Student: The target is human Protein Abitram: MATEPEAAEPVVPSLVDRYFTRWYKPDVKGKFCEDHCILQHSNRICVITLAESHPVLQSGKTIKSISYQISTNCSRLQNKVSGKFKRGAQFLTELAPLCKIYCSDGEEYTVSSCVRGRLMEVNENILHKPSILQEKPSTEGYIAVVLPKFEESKSITEGLLTQKQYEEVMVKRINATTATS

The starting minibinder is: GKSPREIRLEERLAEAQFLKRFLEKMYVIAQQIQAEEVGKNLNDPKGTEEQLQKIIRNFGELLDAVAQTIKELKAEIVKLKAELAEERARNQ

The predicted pose of the binder on its target:
Amino acid sequence: MATEPEAAEPVVPSLVDRYFTRWYKPDVKGKFCEDHCILQHSNRICVITLAESHPVLQSGKTIKSISYQISTNCSRLQNKVSGKFKRGAQFLTELAPLCKIYCSDGEEYTVSSCVRGRLMEVNENILHKPSILQEKPSTEGYIAVVLPKFEESKSITEGLLTQKQYEEVMVKRINATTATS
Amino acid sequence: GKSPREIRLEERLAEAQFLKRFLEKMYVIAQQIQAEEVGKNLNDPKGTEEQLQKIIRNFGELLDAVAQTIKELKAEIVKLKAELAEERARNQ
Repeated sequence: MATEPEAAEPVVPSLVDRYFTRWYKPDVKGKFCEDHCILQHSNRICVITLAESHPVLQSGKTIKSISYQISTNCSRLQNKVSGKFKRGAQFLTELAPLCKIYCSDGEEYTVSSCVRGRLMEVNENILHKPSILQEKPSTEGYIAVVLPKFEESKSITEGLLTQKQYEEVMVKRINATTATS
Repeated sequence: GKSPREIRLEERLAEAQFLKRFLEKMYVIAQQIQAEEVGKNLNDPKGTEEQLQKIIRNFGELLDAVAQTIKELKAEIVKLKAELAEERARNQ
């Protein structure tokens, strides 16, 4: 029971990493560095988040507002059904837009599902306090939750990168930047 | 001021508390979607029911694990604060 000196604290994985597997989609819809991170749990839940390299998460970027209104006739907020189920959950393709992020510098970013499935929920808290998306992108700042069809669960990750594969993409970007300067 | 260990433990507690609230909400929504899936699968309703019960069970086990983590983190924080208060009293 002797207490040892606290020379160095071991690095402990976050609780998100304990319970979820990270998958990545780089350059979503061909937009350079607009990378998404999908947190997958064995119970089929997929949580859509921004990857750390996403332009919105870089220092100096300020979010003006976030909207789940995708078009005049499509709002991901209308998916919310409490106590009275009338419309069913919206079905999303991999390219389905989830929200638009409007930054103070005039830039606009669209977040996409990356995962086929039913929309379970969108995170309404980021509408109220957009900075949470930047401060805690993998937790309080999540974008949406998607539930793939059971029969499609094996194929859901075929178009996505593992952590290791994504790190290779990041290294490649750095080498390309260094070579052109 | 707070020690680096205290700050780390409080951050982990906040993360666990968020995960618990998030999973509780997801559990409710998943049940609604799962009930629809059972109603649609006329070819193998029993097999579909069994798979859905497994998903519900996995949610419950995950919630229990996170709740236990919260309990342990709270106890560890209380213990750490008591140790620091005792140390400060000795240094007076």

Tutor: Every structure and outcome here comes from computational prediction, with nothing measured in an experiment.

Student: Is the binder worse after Ala16 to Phe and Ile29 to Trp?

Tutor: Yes, it is predicted to bind far worse, so the start remains our reference. Ala16 grazes target Leu15, and Ile29 rests against target Met120 and Glu121. The variant cannot be placed reliably, perhaps because one or both rings lack room.

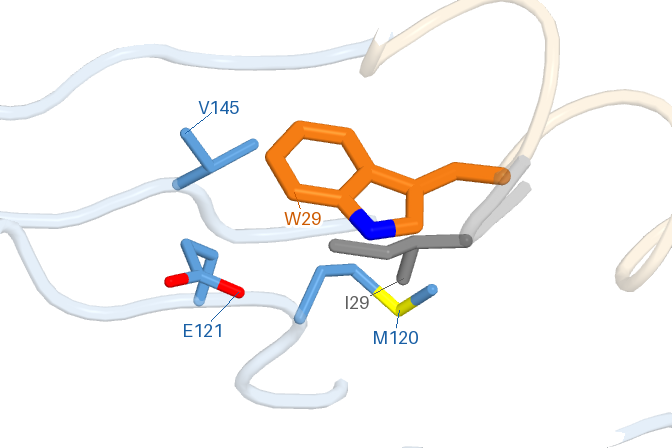
Ile29 to Trp, with the old side chain gray, the new one orange and target Met120, Glu121 and Val145 blue. Dashes in these pictures mark polar contacts in a single prediction; the text follows the consensus of the predictions, so the two can differ.

Student: Should I worry about Phe18 to Gln with Glu37 to Trp?

Tutor: Yes, predicted binding worsens greatly, with no dependable pose. The substitutions remove a ring lying against target Thr139, Glu140 and Tyr142, and a salt bridge to target Arg44. Either loss could matter.

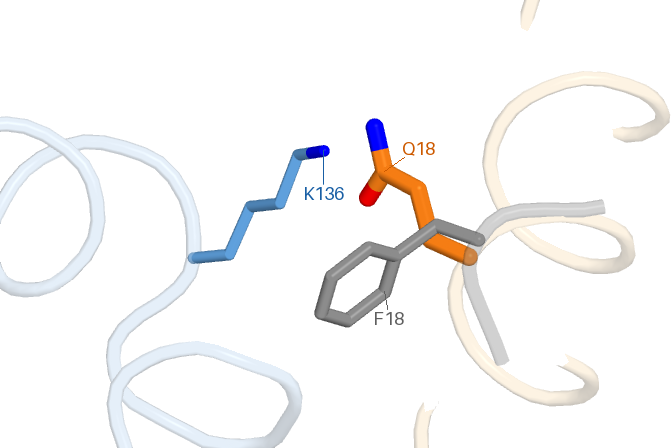
Phe18 to Gln with target Lys136, the old binder overlaid on the new pose.

Student: How would binding shift with Ala16 to Ile and Ala65 to Ile?

Tutor: It is expected to weaken sharply. These alanines only brush target Leu15 and Tyr19, respectively. No convincing complex emerges, suggesting that at least one spot is too tight for a branched side chain.

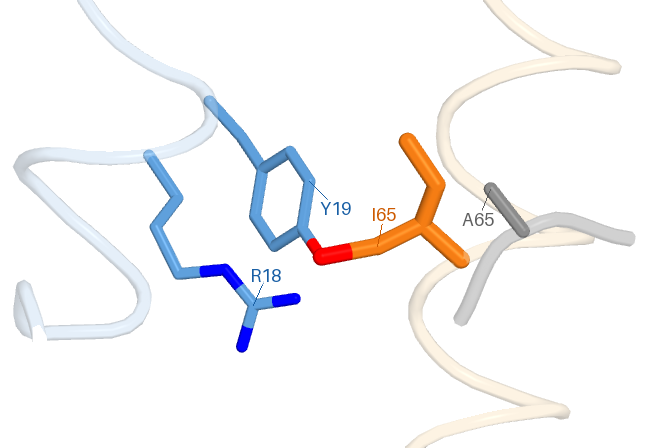
Ala65 to Ile with target Arg18 and Tyr19.

Student: Do Arg12 to Phe and Thr69 to Val weaken or strengthen the grip?

Tutor: They weaken the modelled grip. Binder position 12 still touches target Val12, and 69 still touches target Leu15. Elsewhere, binder Glu36 loses its salt bridge to target Arg118, but the local contacts explain little.

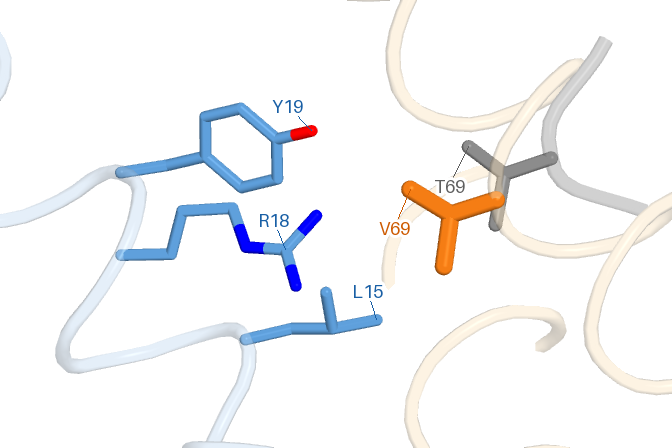
Thr69 to Val with target Leu15, Arg18 and Tyr19.

Student: Is binding worse after Leu23 to Phe and Gln34 to Lys?

Tutor: No, it is predicted to be far better, and this variant becomes the reference. Leu23 has no lasting contact, whereas Phe23 reaches target Tyr19, Phe20 and His41. The larger, flat ring plausibly suits that aromatic patch. Position 34 stays off the target, though its contribution cannot be separated.

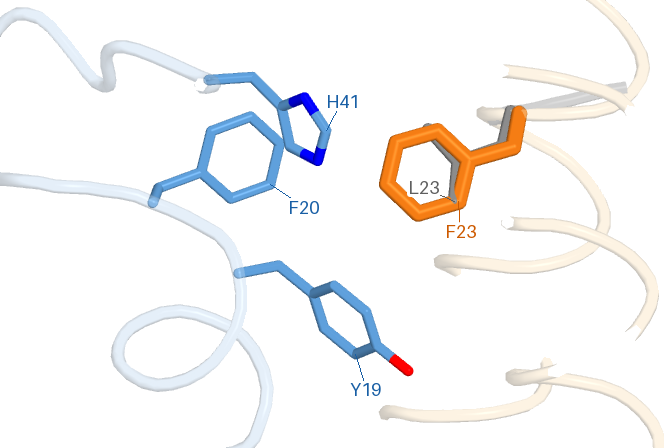
Leu23 to Phe with target Tyr19, Phe20 and His41.

Student: Should Leu19 to Met with Thr69 to Trp concern me?

Tutor: Yes, computed binding falls steeply. Met19 keeps target Leu15 but trades target Tyr19 for Val16 and Phe20. Thr69 touches only target Leu15, while Trp69 also reaches target Val12 and Arg18. The bulk may disturb this region, since binder Glu15 loses a hydrogen bond to the backbone of target Val16.

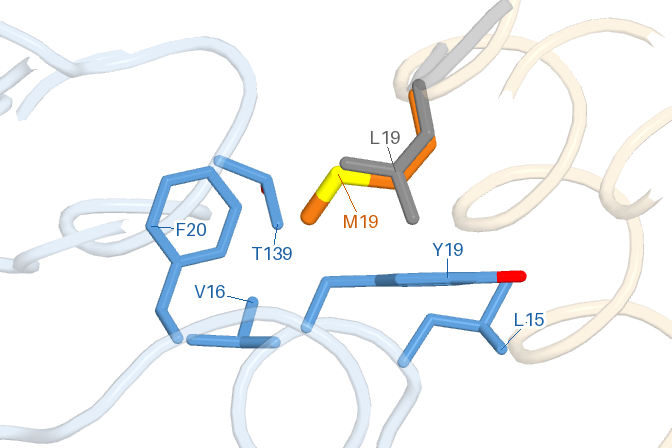
Leu19 to Met with target Leu15, Val16, Tyr19 and Phe20.

Student: What would Ile29 to Phe and Leu62 to Tyr do to binding?

Tutor: It is expected to weaken greatly. Phe29 keeps target Met120 but loses target Arg87 and Glu121. Tyr62 retains target Tyr19 and His41 and adds a hydrogen bond to target Ser42. Both variants with a ring at binder position 29 fare badly, hinting that isoleucine fits better, though neither isolates it.

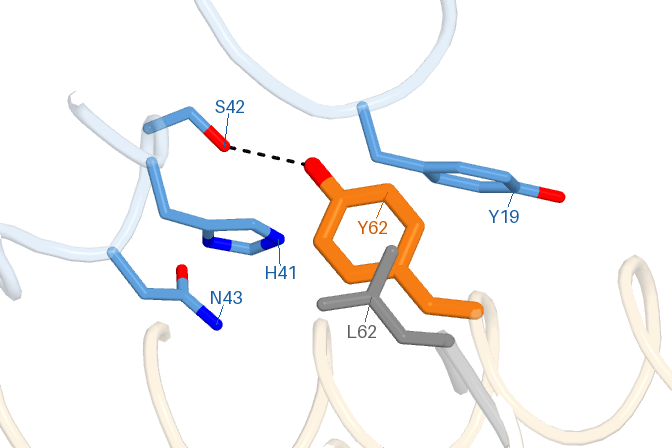
Leu62 to Tyr with target Tyr19, His41 and Ser42.

Student: Do Phe23 to Leu and Gln53 to Glu loosen or tighten the grip?

Tutor: They loosen it in the prediction. Leucine gives up the contacts with target Tyr19, Phe20 and His41, while binder position 53 has no steady partner either way. This supports Phe23 as a source of the earlier gain.

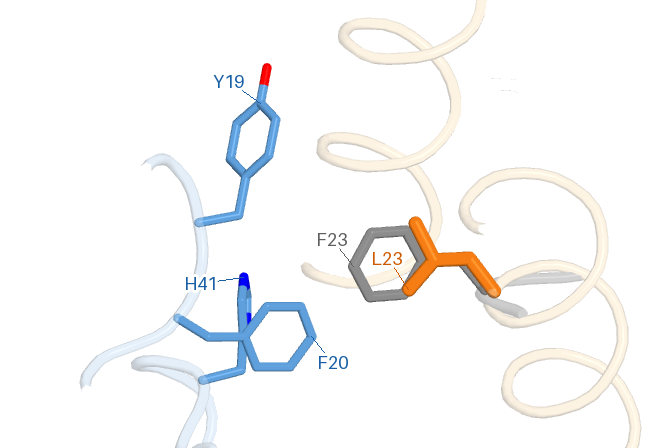
Phe23 to Leu with target Tyr19, Phe20 and His41.

Student: Is a variant with Gln51 to Met and Ile55 to Thr worse than the reference?

Tutor: Yes, its predicted binding is worse. Met51 still meets target Phe150. Thr55 holds target Asn43 but loses isoleucine's packing against target Arg44 and Phe150, probably because it offers less nonpolar surface.

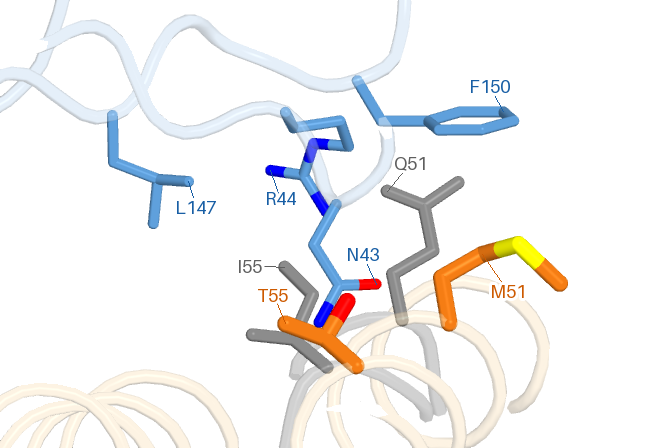
Ile55 to Thr and Gln51 to Met with target Asn43, Arg44 and Phe150.

Student: Need I worry about Arg12 to Trp with Ile55 to Tyr?

Tutor: No, modelled binding stays about the same, and the reference stands. Trp12 keeps target Leu15 and the hydrogen bond to target Pro13's backbone, while removing a positive charge near target Arg18. Tyr55 keeps target Asn43 and Arg44 and exchanges Phe150 for Leu147, so larger rings seem tolerated here.

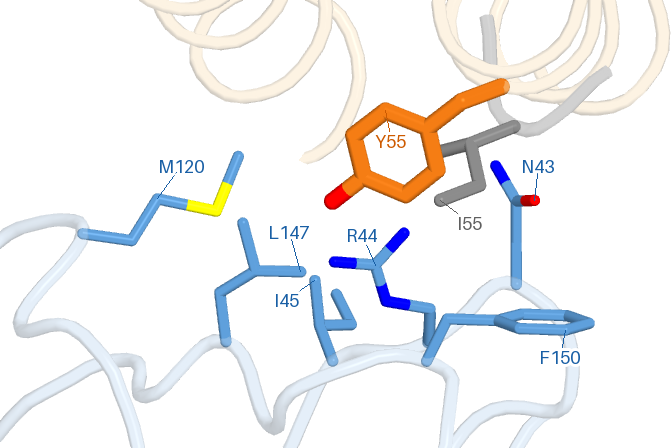
Ile55 to Tyr with target Asn43, Arg44, Leu147 and Phe150.

Student: How would binding respond to Gln32 to Met and Ala82 to Val?

Tutor: It is predicted to hold steady, so neither is kept. Met32 swaps a hydrogen bond to target Arg87 for nonpolar contact with target Val81, possibly an even trade. Binder position 82 remains out of contact.

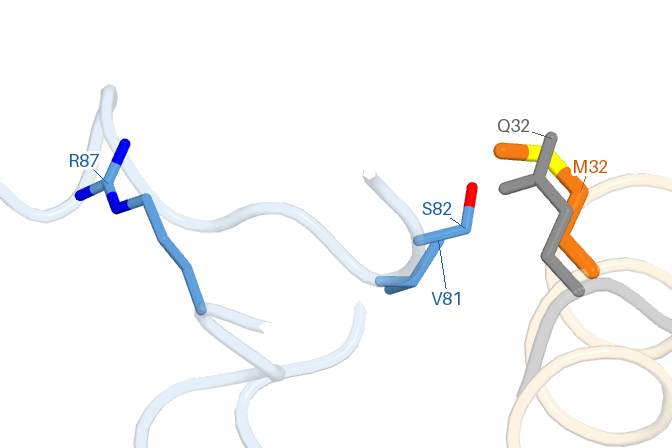
Gln32 to Met with target Val81, Ser82 and Arg87.

Student: Do Glu15 to Thr and Lys46 to Asp weaken or strengthen binding?

Tutor: Neither, the computed grip is essentially unchanged, and the reference stays. Thr15 still touches target Leu15 but loses hydrogen bonds to target Ser14 and the neighbouring backbone. In the binder's loop, Asp46 replaces an unengaged lysine and forms salt bridges with target Arg44 and Arg118. These effects may cancel, or both may be small.

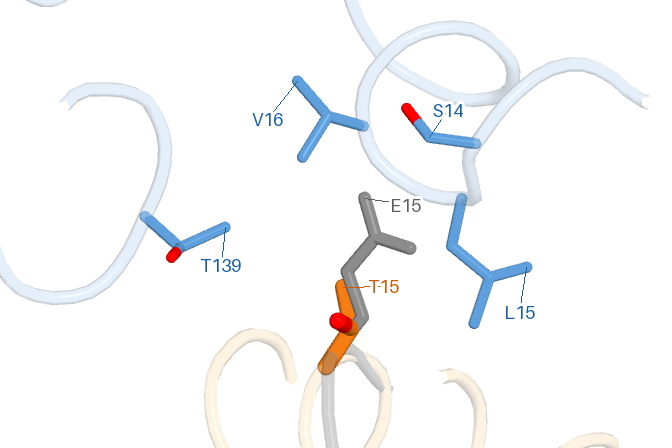
Glu15 to Thr with target Ser14, Leu15 and Val16.

Student: Is the binder worse after Gln51 to Ile and Ile55 to Ala?

Tutor: Yes, it is predicted to bind worse. Ile51 scarcely reaches target Phe150. Ala55 keeps its backbone hydrogen bond to target Asn43 but loses the packing against target Asn43, Arg44 and Phe150. As with threonine, shrinking this side chain appears costly, although position 51 changes both times.

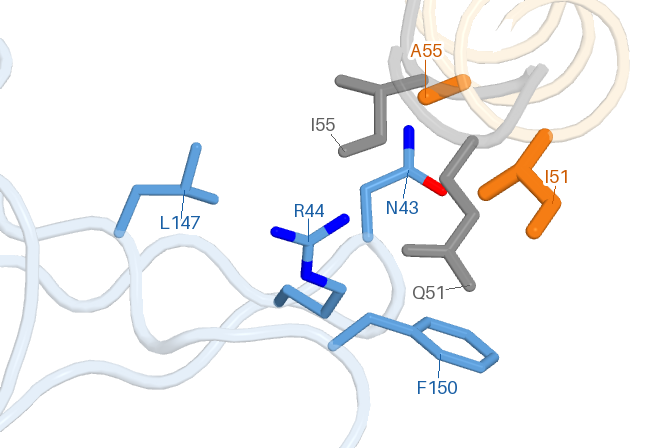
Ile55 to Ala and Gln51 to Ile with target Asn43, Arg44 and Phe150.

Student: Should I worry about Gln32 to Tyr with Asn58 to Ser?

Tutor: No, predicted binding improves, making this the reference. Tyr32 gives up target Arg87 and only grazes target Gly83, while Ser58 hydrogen bonds to target Asn43 just as asparagine does. The benefit may be indirect: binder Glu36 regains its salt bridge to target Arg118, and binder Ile55 reaches target Leu147.

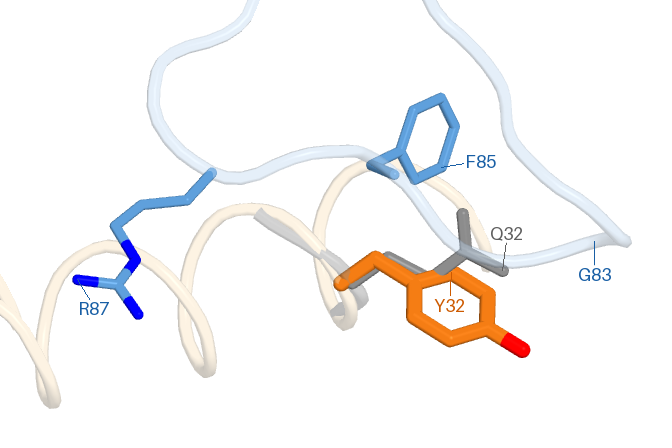
Gln32 to Tyr with target Gly83, Phe85 and Arg87.

Student: How would binding shift with Ile56 to Leu and Ser58 to Asn?

Tutor: It is expected to weaken sharply. Position 56 has no steady target contact either way, and 58 keeps target Asn43, so the local contacts leave this unexplained. Elsewhere, binder Lys25 loses a hydrogen bond to target Tyr142.

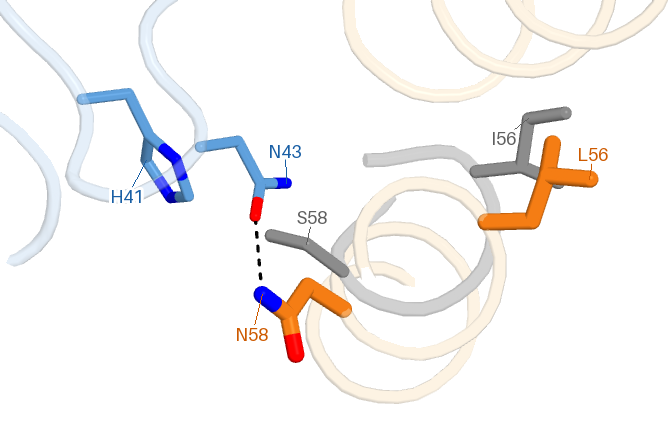
Ser58 to Asn and Ile56 to Leu with target His41 and Asn43.

Student: Do Lys46 to Asn and Ser58 to Asn weaken or strengthen the grip?

Tutor: They weaken the modelled grip. Asn46 gains only a faint touch on target Glu151, and Asn58 still bonds to target Asn43. Restoring asparagine again accompanies a loss, suggesting the smaller serine fits better.

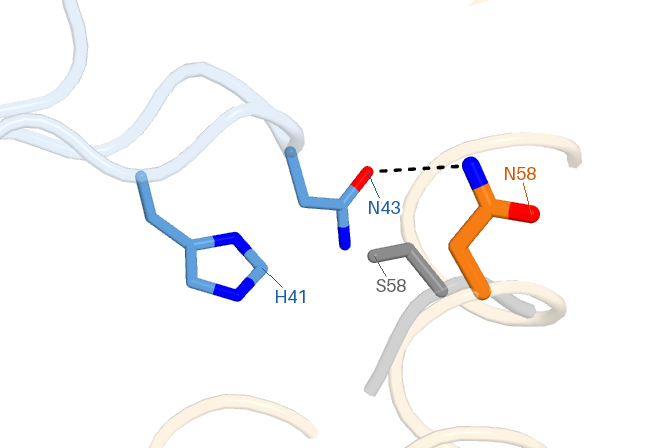
Ser58 to Asn with target His41 and Asn43.

Student: Is binding worse with Glu15 to Thr and Ser58 to Asn?

Tutor: Yes, it is predicted to be worse. Thr15 loses hydrogen bonds to the backbone of target Leu15 and Val16, while Asn58 keeps target Asn43. Asn58 is the common thread in these losses, though it never changes alone.

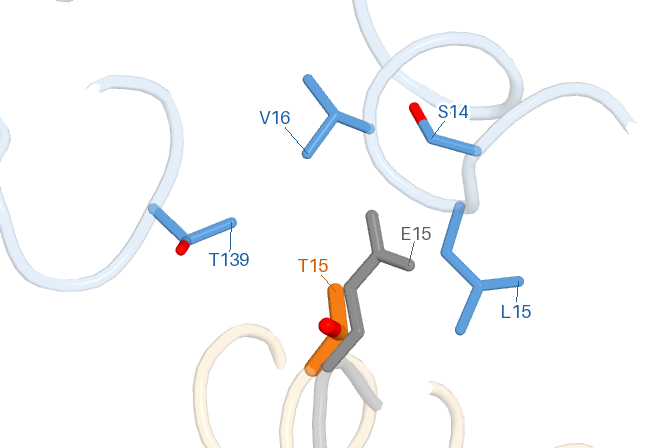
Glu15 to Thr with target Ser14, Leu15 and Val16.

Student: Should Glu15 to Thr with Glu83 to Leu concern me?

Tutor: No, predicted binding improves, and both substitutions are carried forward. Thr15 again keeps only its packing against target Leu15, and position 83 stays off the target. The pose shifts: binder Phe23 trades target Tyr19 for His41, and binder Ile33 reaches target Leu147. Since Thr15 appears in unchanged, worse and better variants, its value seems to depend on context.

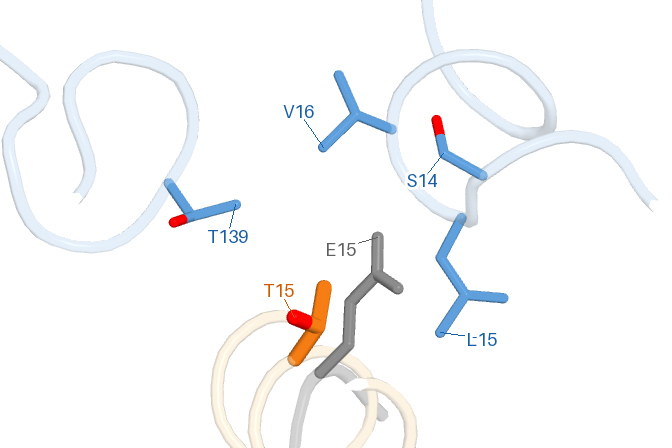
Glu15 to Thr with target Ser14, Leu15 and Val16.

Student: Which design is best overall?

Tutor: That last variant, predicted to bind far better than the start, with a confidently modelled interface. It carries Thr15, Phe23, Tyr32, Lys34, Ser58 and Leu83: GKSPREIRLEERLATAQFLKRFFEKMYVIAQYIKAEEVGKNLNDPKGTEEQLQKIIRSFGELLDAVAQTIKELKAEIVKLKALLAEERARNQ

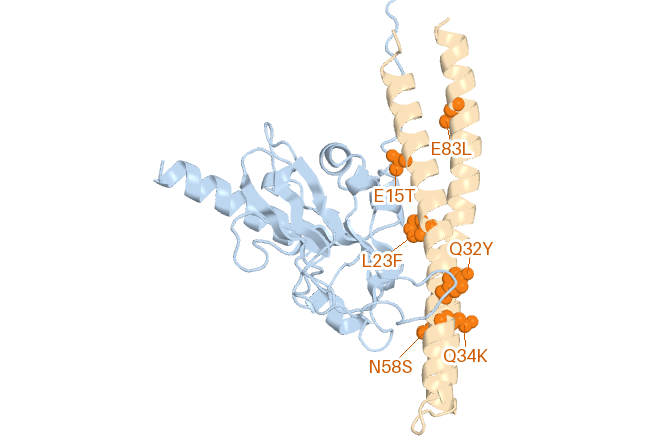
The final complex, with the target pale blue, the binder pale orange and side chains that differ from the start as orange spheres.

Student: What does this target want from a binder?

Tutor: The predictions favor a hydrophobic face along the binder's first helix. Aromatic Phe18 and Phe22 lie against target Tyr142, and Phe23 against target Phe20 and His41. Nonaromatic Leu19 covers target Leu15, while Met26, Ile29 and Ile33 gather around target Met120. Complementary charges border this face: binder Arg5 and Arg8 pair with target Glu9, Lys25 with target Glu121, and Glu36 and Glu37 with target Arg118.

They also favor binder Tyr32 together with a small Ser58, which in the final pose meet target Val81 and Phe150, respectively. A large side chain at binder position 55 looks useful, at least before the pose shifts.

They argue against bulk at binder position 16, rings at 29, a return to leucine at 23, and replacing Phe18 and Glu37 together. Because the substitutions come in pairs, each single-position preference remains an inference.